Q: The target is a GntR family transcriptional regulator from Actinomycetes, possibly just one domain of it, and the binder is a 90-residue minibinder.
Target sequence: MPNRPADYLRVVNGITEQINSGELAVGDKLPTYAQLADQYSVSVSTAQAALRILRDRGLVEGQQGKGTFVAEH
Starting binder sequence: SVPDEVVDLALEIVEMLDKGSDIDAIKAKYEELKNFIANNEKKLIRYAKEIKKITETVDKALDKYGGDKEELHNIIVDLIVAVHRLAEAA

Modelled complex:
């Protein structure tokens, strides 16, 4: 198998590209941790860490009990 | 890279918490992470202060661990974010 970027970076970069392209618009709901894990072939914990990084960057925000959404700006 | 491997080792601990691994297994993996950090100190010098702060917090949480895996999970994710943020602040 060829070398790949670290698994969490694949999720971070993929979601960032979708936001930058407008495929994911402000206020859109992101896939769940489990759905992201399936989509990117990573563990649920890796998807959780990736979303935490995106929140730290201000690209997404969590709403308790409702999921993670694309943030303004 | 060495920062990426710190993140990967921290992620293993988070996965063990999610699966309900016993605390002794979690502590052993955490010692592996600390050994990796110590063995790569020069390559991690830019992160040393933040890593030390967080590992001291993890040490205390493990000493007092009463079964609250969510608290320990969040502390270890903070390490992941800190290493990633510092790697980006070139």
């Amino acid at each position: 198998m060829p070398n790949r970027p670290a698994d969490y970076l694949r999720v971070v970069n993929g979601i960032t590209e979708q936001i930058n392209s407008g495929e994911l618009a402000v206020g859109d709901k992101l896939p769940t941790y489990a759905q992201l894990a399936d989509q990117y072939s990573v563990s649920v914990s890796t998807a959780q860490a990736a979303l935490r990084i995106l929140r730290d960057r201000g690209l997404v925000e969590g709403q308790q009990g409702k999921g993670t959404f694309v943030a303004e700006h | 890279s060495v920062p990426d491997e710190v993140v990967d080792l921290a992620l293993e601990i988070v996965e063990m918490l999610d699966k309900g691994s016993d605390i002794d297994a979690i502590k052993a993996k955490y010692e592996e992470l600390k050994n990796f950090i110590a063995n790569n100190e020069k390559k991690l010098i830019r992160y040393a202060k933040e890593i030390k702060k967080i590992t001291e917090t993890v040490d205390k949480a493990l000493d007092k661990y009463g079964g609250d895996k969510e608290e320990l999970h969040n502390i270890i994710v903070d390490l992941i974010v800190a290493v990633h943020r510092l790697a980006e602040a070139a």
Everything said here about structure and binding comes from computed models judged at the interface, not from measurements. Start with Val83Ile, in the binder's helix 4. What was Val83 doing?

A: Val83 has no steady contact with the target in the starting design. The swap is a poorer predicted binder, so the starting design remains the parent, meaning the best design so far. With Ile83, the model no longer settles on a reliable pose. Isoleucine is only slightly larger than valine and just as greasy, and the contacts don't explain the drop.

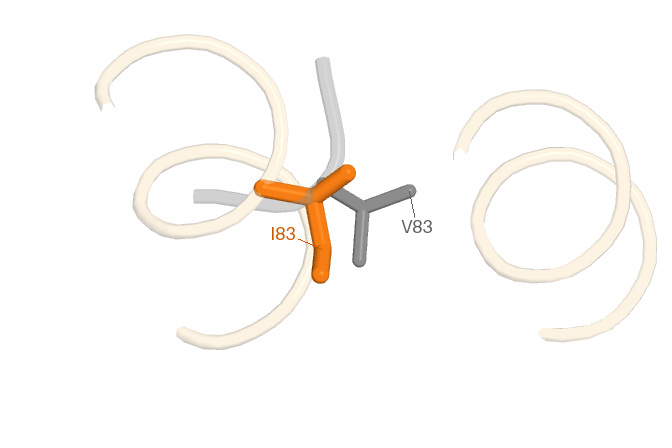
Close-up of Val83Ile, with the old side chain gray and the new one orange; target residues are blue in these views, but none is close enough to be drawn here. Dashes in these pictures mark polar contacts in a single prediction; the description keeps to bonds found in a majority of the models.

Q: Next is Val77Trp, also in helix 4. What does the valine touch?

A: It packs against the target's Arg52. Predicted affinity is lower with tryptophan, and the parent is unchanged. No dependable placement emerges for Trp77. Tryptophan is far bulkier than valine, so crowding is a plausible reason.

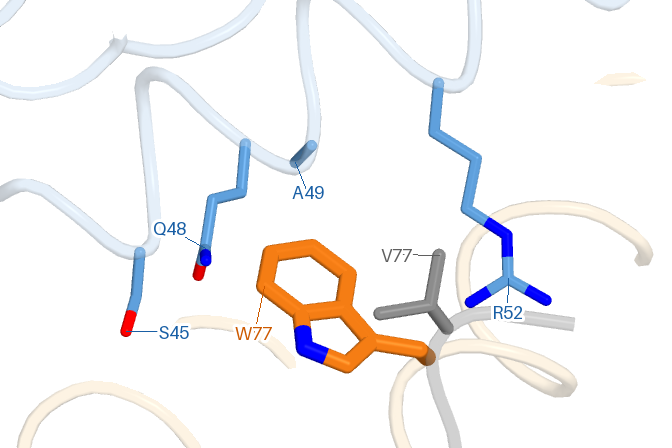
Close-up of Val77Trp with the target's Ser45, Gln48, Ala49 and Arg52.

Q: Then His84Tyr. What is at stake at that position?

A: A good deal. His84, in helix 4, hydrogen-bonds to the target's Tyr8 and Arg57 and packs on Tyr8, Leu9 and Ile53. The tyrosine version is predicted to impair binding, and His84 stays. Its pose is not trustworthy. Tyrosine is also aromatic and polar, but it is larger, and it may not be able to fill both of histidine's roles here.

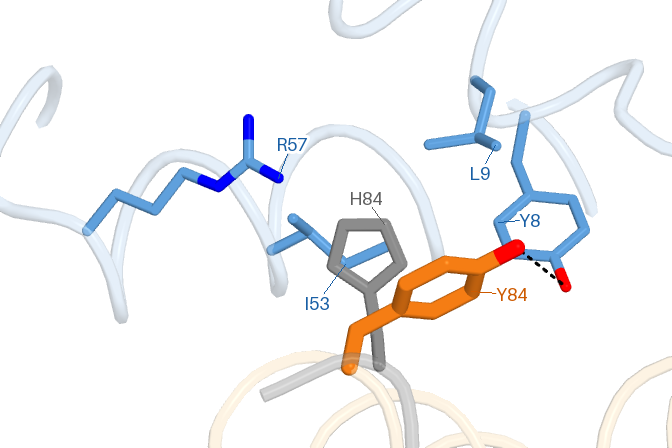
Close-up of His84Tyr with the target's Tyr8, Leu9, Ile53 and Arg57.

Q: Moving to helix 1, what about Leu11Thr?

A: Leu11 only grazes the target's Ser45, Thr46 and Ala49. Even so, the swap is computed to be unfavorable, and the parent keeps its leucine. The model finds no convincing pose for the variant. Threonine is smaller and more polar, so a loss of greasy surface is the likely cost.

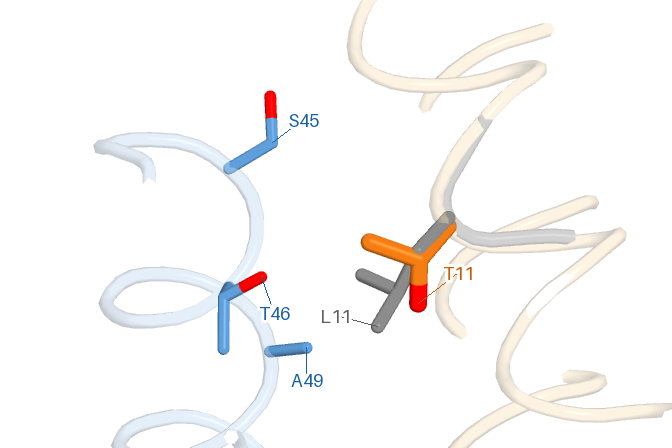
Close-up of Leu11Thr, laid onto the earlier design's pose, with the target's Ser45, Thr46 and Ala49.

Q: Asp18Val is in helix 1 too. What does the aspartate contribute?

A: A hydrogen bond to the target's Ser45. The valine variant is a poorer predicted binder, so Asp18 is retained. The predicted arrangement becomes uncertain. Valine's side chain cannot hydrogen-bond, which probably leaves the serine without its partner.

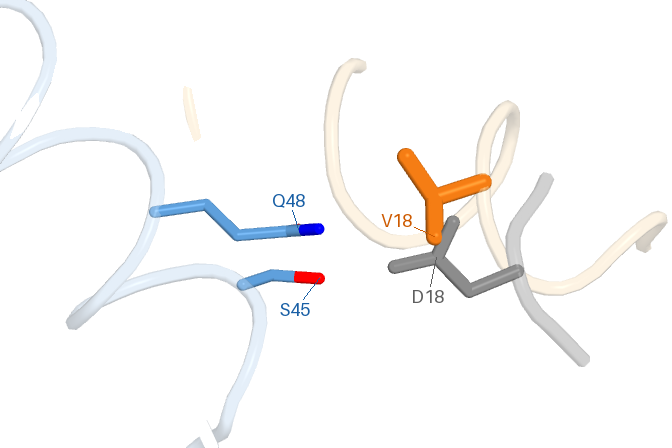
Close-up of Asp18Val, laid onto the earlier design's pose, with the target's Ser45 and Gln48.

Q: Back in helix 4, how does Val81Asn do?

A: Val81 packs on the target's Arg52 and Asp56. With asparagine, predicted affinity is lower, and the parent stands. No firm pose results. Asparagine is polar where valine is greasy, so weaker packing is a reasonable inference.

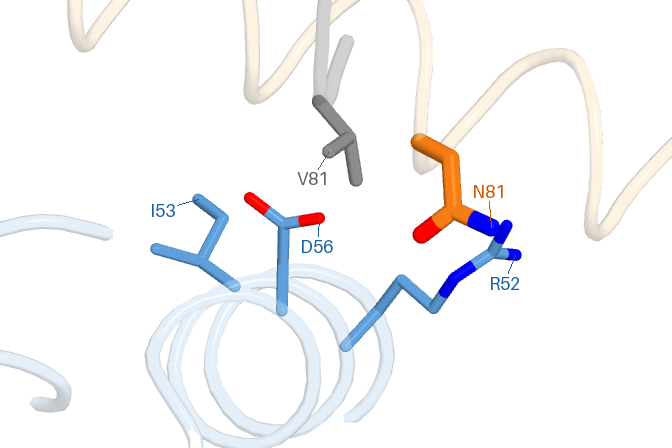
Close-up of Val81Asn, laid onto the earlier design's pose, with the target's Arg52, Ile53 and Asp56.

Q: Position 84 comes up again, this time as His84Trp. The parent's histidine still bonds to the target's Tyr8 and Arg57 and packs on Tyr8, Leu9 and Ile53. What does tryptophan do?

A: It is predicted to impair binding, so the histidine remains. Once more the model commits to no clear pose. Like tyrosine, tryptophan is aromatic but bulkier than histidine, which suggests that an aromatic ring alone is not enough here.

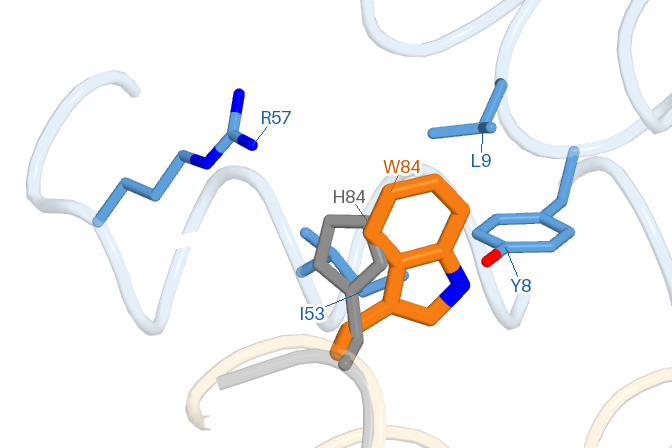
Close-up of His84Trp, laid onto the earlier design's pose, with the target's Tyr8, Leu9, Ile53 and Arg57.

Q: What about Glu88Asp, near the end of helix 4?

A: Glu88 forms a salt bridge with the target's Arg57. The swap is computed to be strongly favorable, and Glu88Asp becomes part of the parent. Yet Asp88 itself has no steady contact with the target: the charge is the same, but the side chain is shorter, and the salt bridge is gone. The whole pose shifts. The binder's Asp18 now hydrogen-bonds to and packs on the target's Ser43, and His73 packs on Val44. In exchange, Asp4 and Val7 lose Tyr8, and Val77 loses Arg52. The gain seems to go with the new pose rather than with any contact by Asp88, though the contacts don't show why the shift happens.

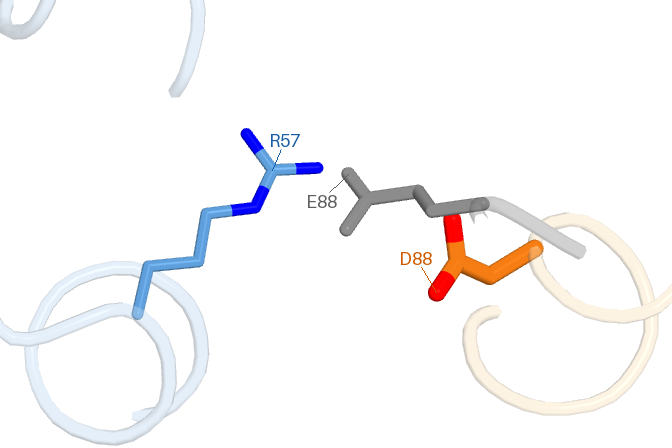
Close-up of Glu88Asp with the target's Arg57.

Q: So the parent now carries Asp88. On that background, what happens with Val81Asp?

A: In the shifted pose, Val81 packs on the target's Ala49 and Arg52. Aspartate is a far poorer predicted binder, and the parent holds. Its pose can't be relied on. A negative charge might be expected to suit Arg52, but it seems not to make up for the lost greasy packing, in keeping with the asparagine result.

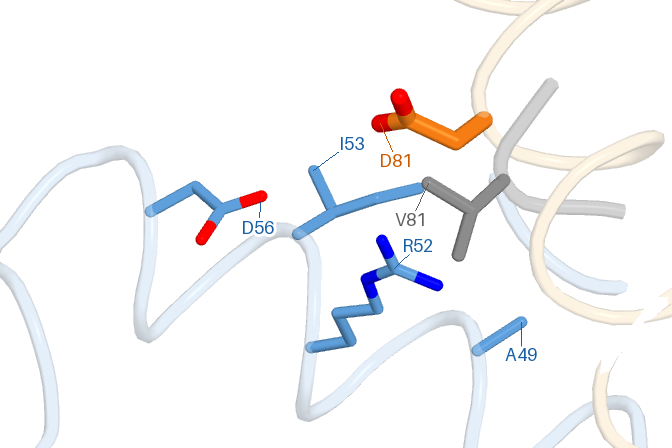
Close-up of Val81Asp with the target's Ala49, Arg52, Ile53 and Asp56.

Q: And His73Thr, in helix 4?

A: His73 hydrogen-bonds to the target's Ser45 and Gln48 and packs on Val44 and Ser45. With threonine, predicted affinity is much lower, and His73 is kept. The model gives no settled pose. Threonine is polar but smaller, and it may not reach both partners.

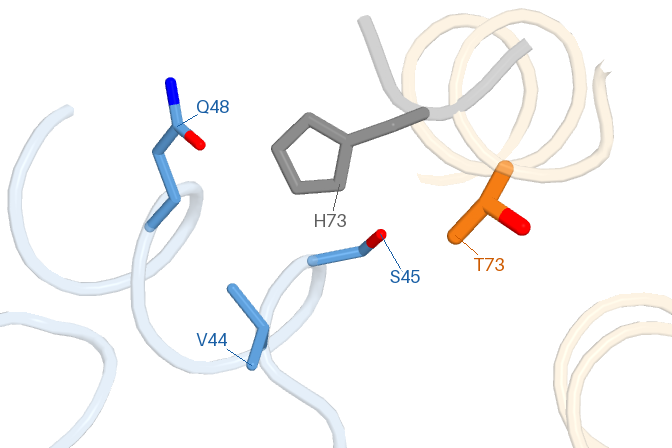
Close-up of His73Thr, laid onto the earlier design's pose, with the target's Val44, Ser45 and Gln48.

Q: Asp18 returns with Asp18Ser. What does it hold in the current parent?

A: Hydrogen bonds to the target's Ser43 and Ser45, plus packing on Ser43. The serine variant is predicted to impair binding severely, so the parent is unchanged. Its placement is left unresolved. Serine can hydrogen-bond, but it is smaller and uncharged, so polarity alone appears insufficient.

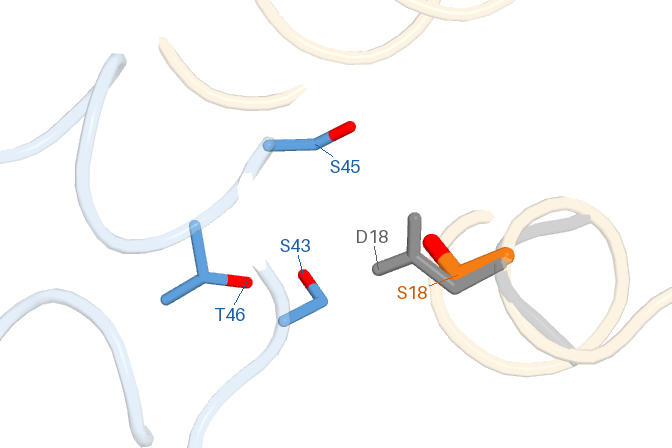
Close-up of Asp18Ser, laid onto the earlier design's pose, with the target's Ser43, Ser45 and Thr46.

Q: Ile80Ser is next, in the middle of helix 4. What does the isoleucine cover?

A: It packs on the target's Tyr8, Ser45, Thr46 and Ala49. The swap is computed to be highly unfavorable, and Ile80 stays. No believable pose survives. Replacing a large greasy side chain with a small polar one probably strips away much of that packing.

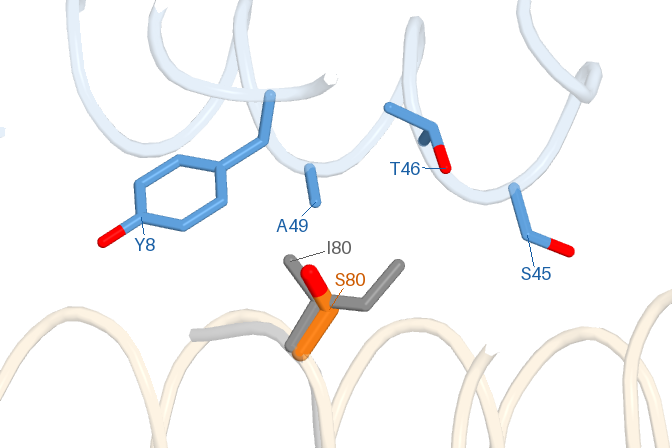
Close-up of Ile80Ser, laid onto the earlier design's pose, with the target's Tyr8, Ser45, Thr46 and Ala49.

Q: What of Ala87Pro, further along the same helix?

A: Ala87 makes only a glancing contact with the target's Tyr8. Still, proline is a much poorer predicted binder, and the parent is retained. Pro87 has no steady contact, the pose moves, and Ile80 loses its packing on Ser45. Proline fits poorly inside a helix, so the harm may come through the binder's own shape.

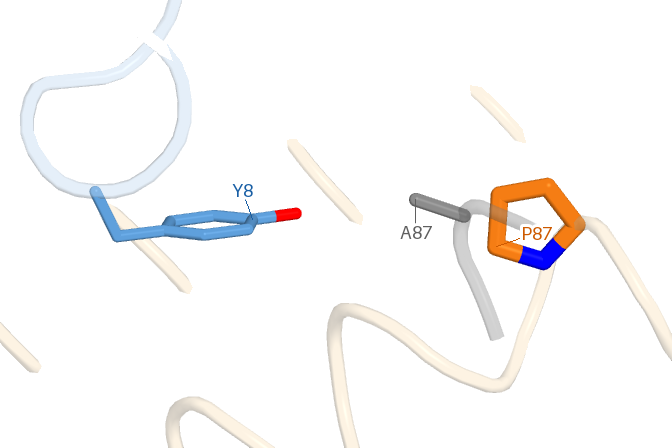
Close-up of Ala87Pro with the target's Tyr8.

Q: How about Ile76Lys in helix 4?

A: Ile76 packs on the target's Ser45. Lysine brings a large drop in predicted affinity, and the parent stays put. The model can't place the variant with confidence. Lysine puts a positive charge where a greasy side chain had packed, and Ser45 has no charge to pair with it.

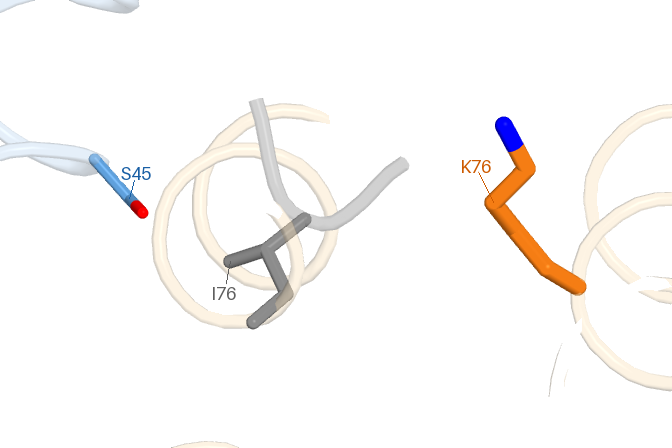
Close-up of Ile76Lys, laid onto the earlier design's pose, with the target's Ser45.

Q: One more swap at position 18: Asp18Arg. The aspartate still bonds to the target's Ser43 and Ser45 and packs on Ser43. Does arginine manage?

A: It is predicted to impair binding badly, and Asp18 is kept. Again the pose is too uncertain to read. Arginine reverses the charge and is much larger. With valine and serine also predicted to be worse, the position seems to call for aspartate's mix of size, charge and polarity.

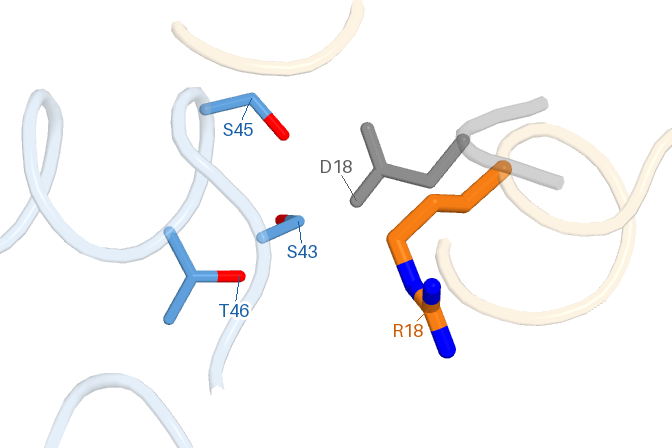
Close-up of Asp18Arg with the target's Ser43, Ser45 and Thr46.

Q: His73Asn revisits a position already tried as threonine. The histidine bonds to the target's Ser45 and Gln48 and packs on Val44 and Ser45. What changes?

A: The asparagine variant is a better predicted binder, and His73Asn joins Glu88Asp in the parent. Asn73 keeps the hydrogen bonds to Ser45 and Gln48 but gives up the packing. This suggests that the hydrogen bonds matter more here than the bulk of the ring.

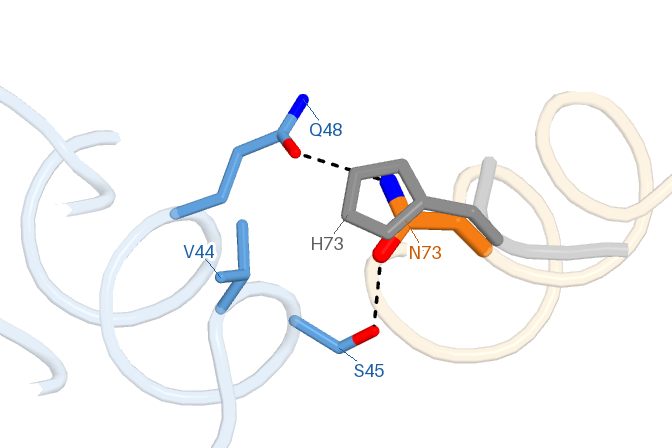
Close-up of His73Asn with the target's Val44, Ser45 and Gln48.

Q: With Asn73 now in the parent, what does its neighbor do in Asn74Ser?

A: Asn74 just brushes the target's Gln48. The swap leaves predicted binding about the same, so the parent is not replaced. Ser74 has no steady contact with the target, and so little contact was there before that there was probably little to lose.

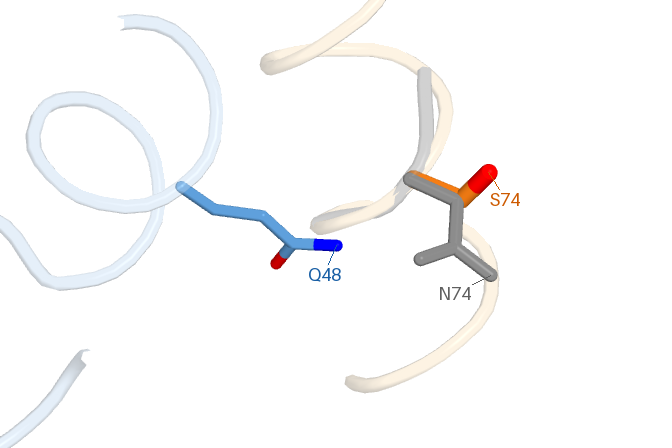
Close-up of Asn74Ser with the target's Gln48.

Q: Ile80Val is a gentler change than the earlier serine. What does Ile80 touch now?

A: The target's Tyr8, Thr46 and Ala49. Valine is computed to be unfavorable, and the isoleucine stays. Val80 still packs on Tyr8 and Ala49 but loses Thr46. Valine is greasy but smaller, so size appears to matter here as well as greasiness.

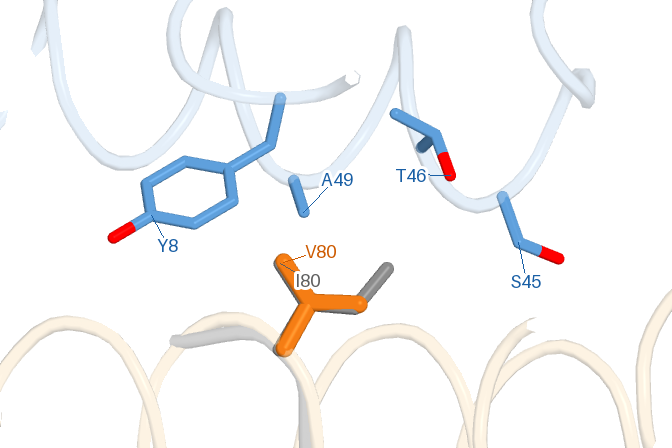
Close-up of Ile80Val with the target's Tyr8, Ser45, Thr46 and Ala49.

Q: And Leu11Val, in helix 1?

A: In this parent, Leu11 packs on the target's Tyr8. Predicted affinity is lower with valine, and Leu11 remains. Val11 packs on the target's Ala6 instead. Elsewhere, the binder's Glu15 now packs on the target's Asp7 and hydrogen-bonds to its backbone, which brings two negative charges close together, while Val81 loses Ala49. The smaller side chain's loss of Tyr8 is a likely part of the cost.

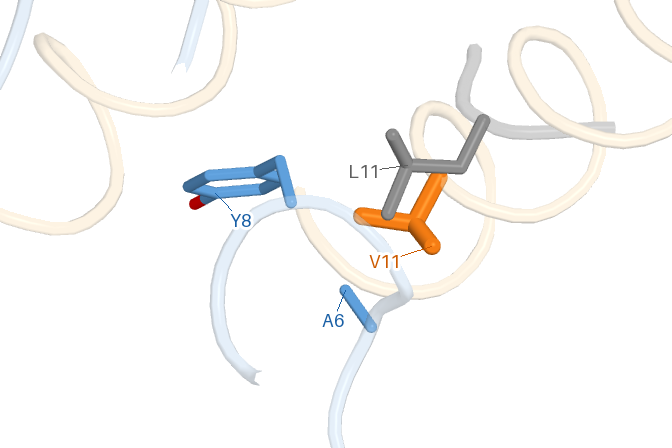
Close-up of Leu11Val with the target's Ala6 and Tyr8.

Q: Which design is the overall best?

A: The starting design with Glu88Asp + His73Asn, which is predicted to bind far better than the start.
Final binder sequence: SVPDEVVDLALEIVEMLDKGSDIDAIKAKYEELKNFIANNEKKLIRYAKEIKKITETVDKALDKYGGDKEELNNIIVDLIVAVHRLADAA

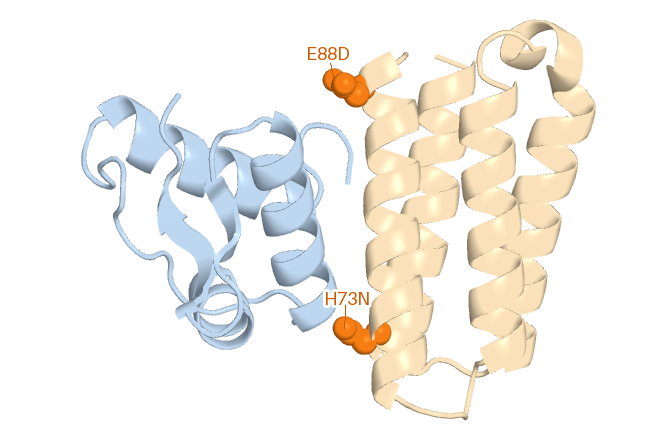
The whole final complex, with the target pale blue, the binder pale orange, and the side chains that differ from the start shown as orange spheres.

Q: What, then, does this target want from a binder?

A: The predictions favor a helix 4 with a greasy face. Ile80 should stay large and greasy against the target's Tyr8, Thr46 and Ala49, since both valine and serine are predicted to be worse. Val81 suits Ala49 and Arg52, and polar or acidic replacements do not. Ile76 is best left greasy beside Ser45, and tryptophan is disfavored at Val77. In helix 1, Leu11 is preferred over threonine and valine.

Polar side chains matter at a few exact places. Asp18 serves the target's Ser43 and Ser45 better than valine, serine or arginine. At 73, asparagine's hydrogen bonds to Ser45 and Gln48 are favored over histidine, and threonine does poorly. His84 bonds to Tyr8 and packs on Tyr8 and Ile53, and neither larger aromatic replaces it. Asp78 and Arg85 form salt bridges with the target's Arg52 and Asp56, though no swap tests them.

Position 88 calls for more caution. Aspartate is strongly favored over glutamate, but through a shifted pose that the contacts don't fully explain. The predictions also advise against proline at 87 within helix 4, and they warn that even a residue without steady target contact, such as Val83, may not be free to change.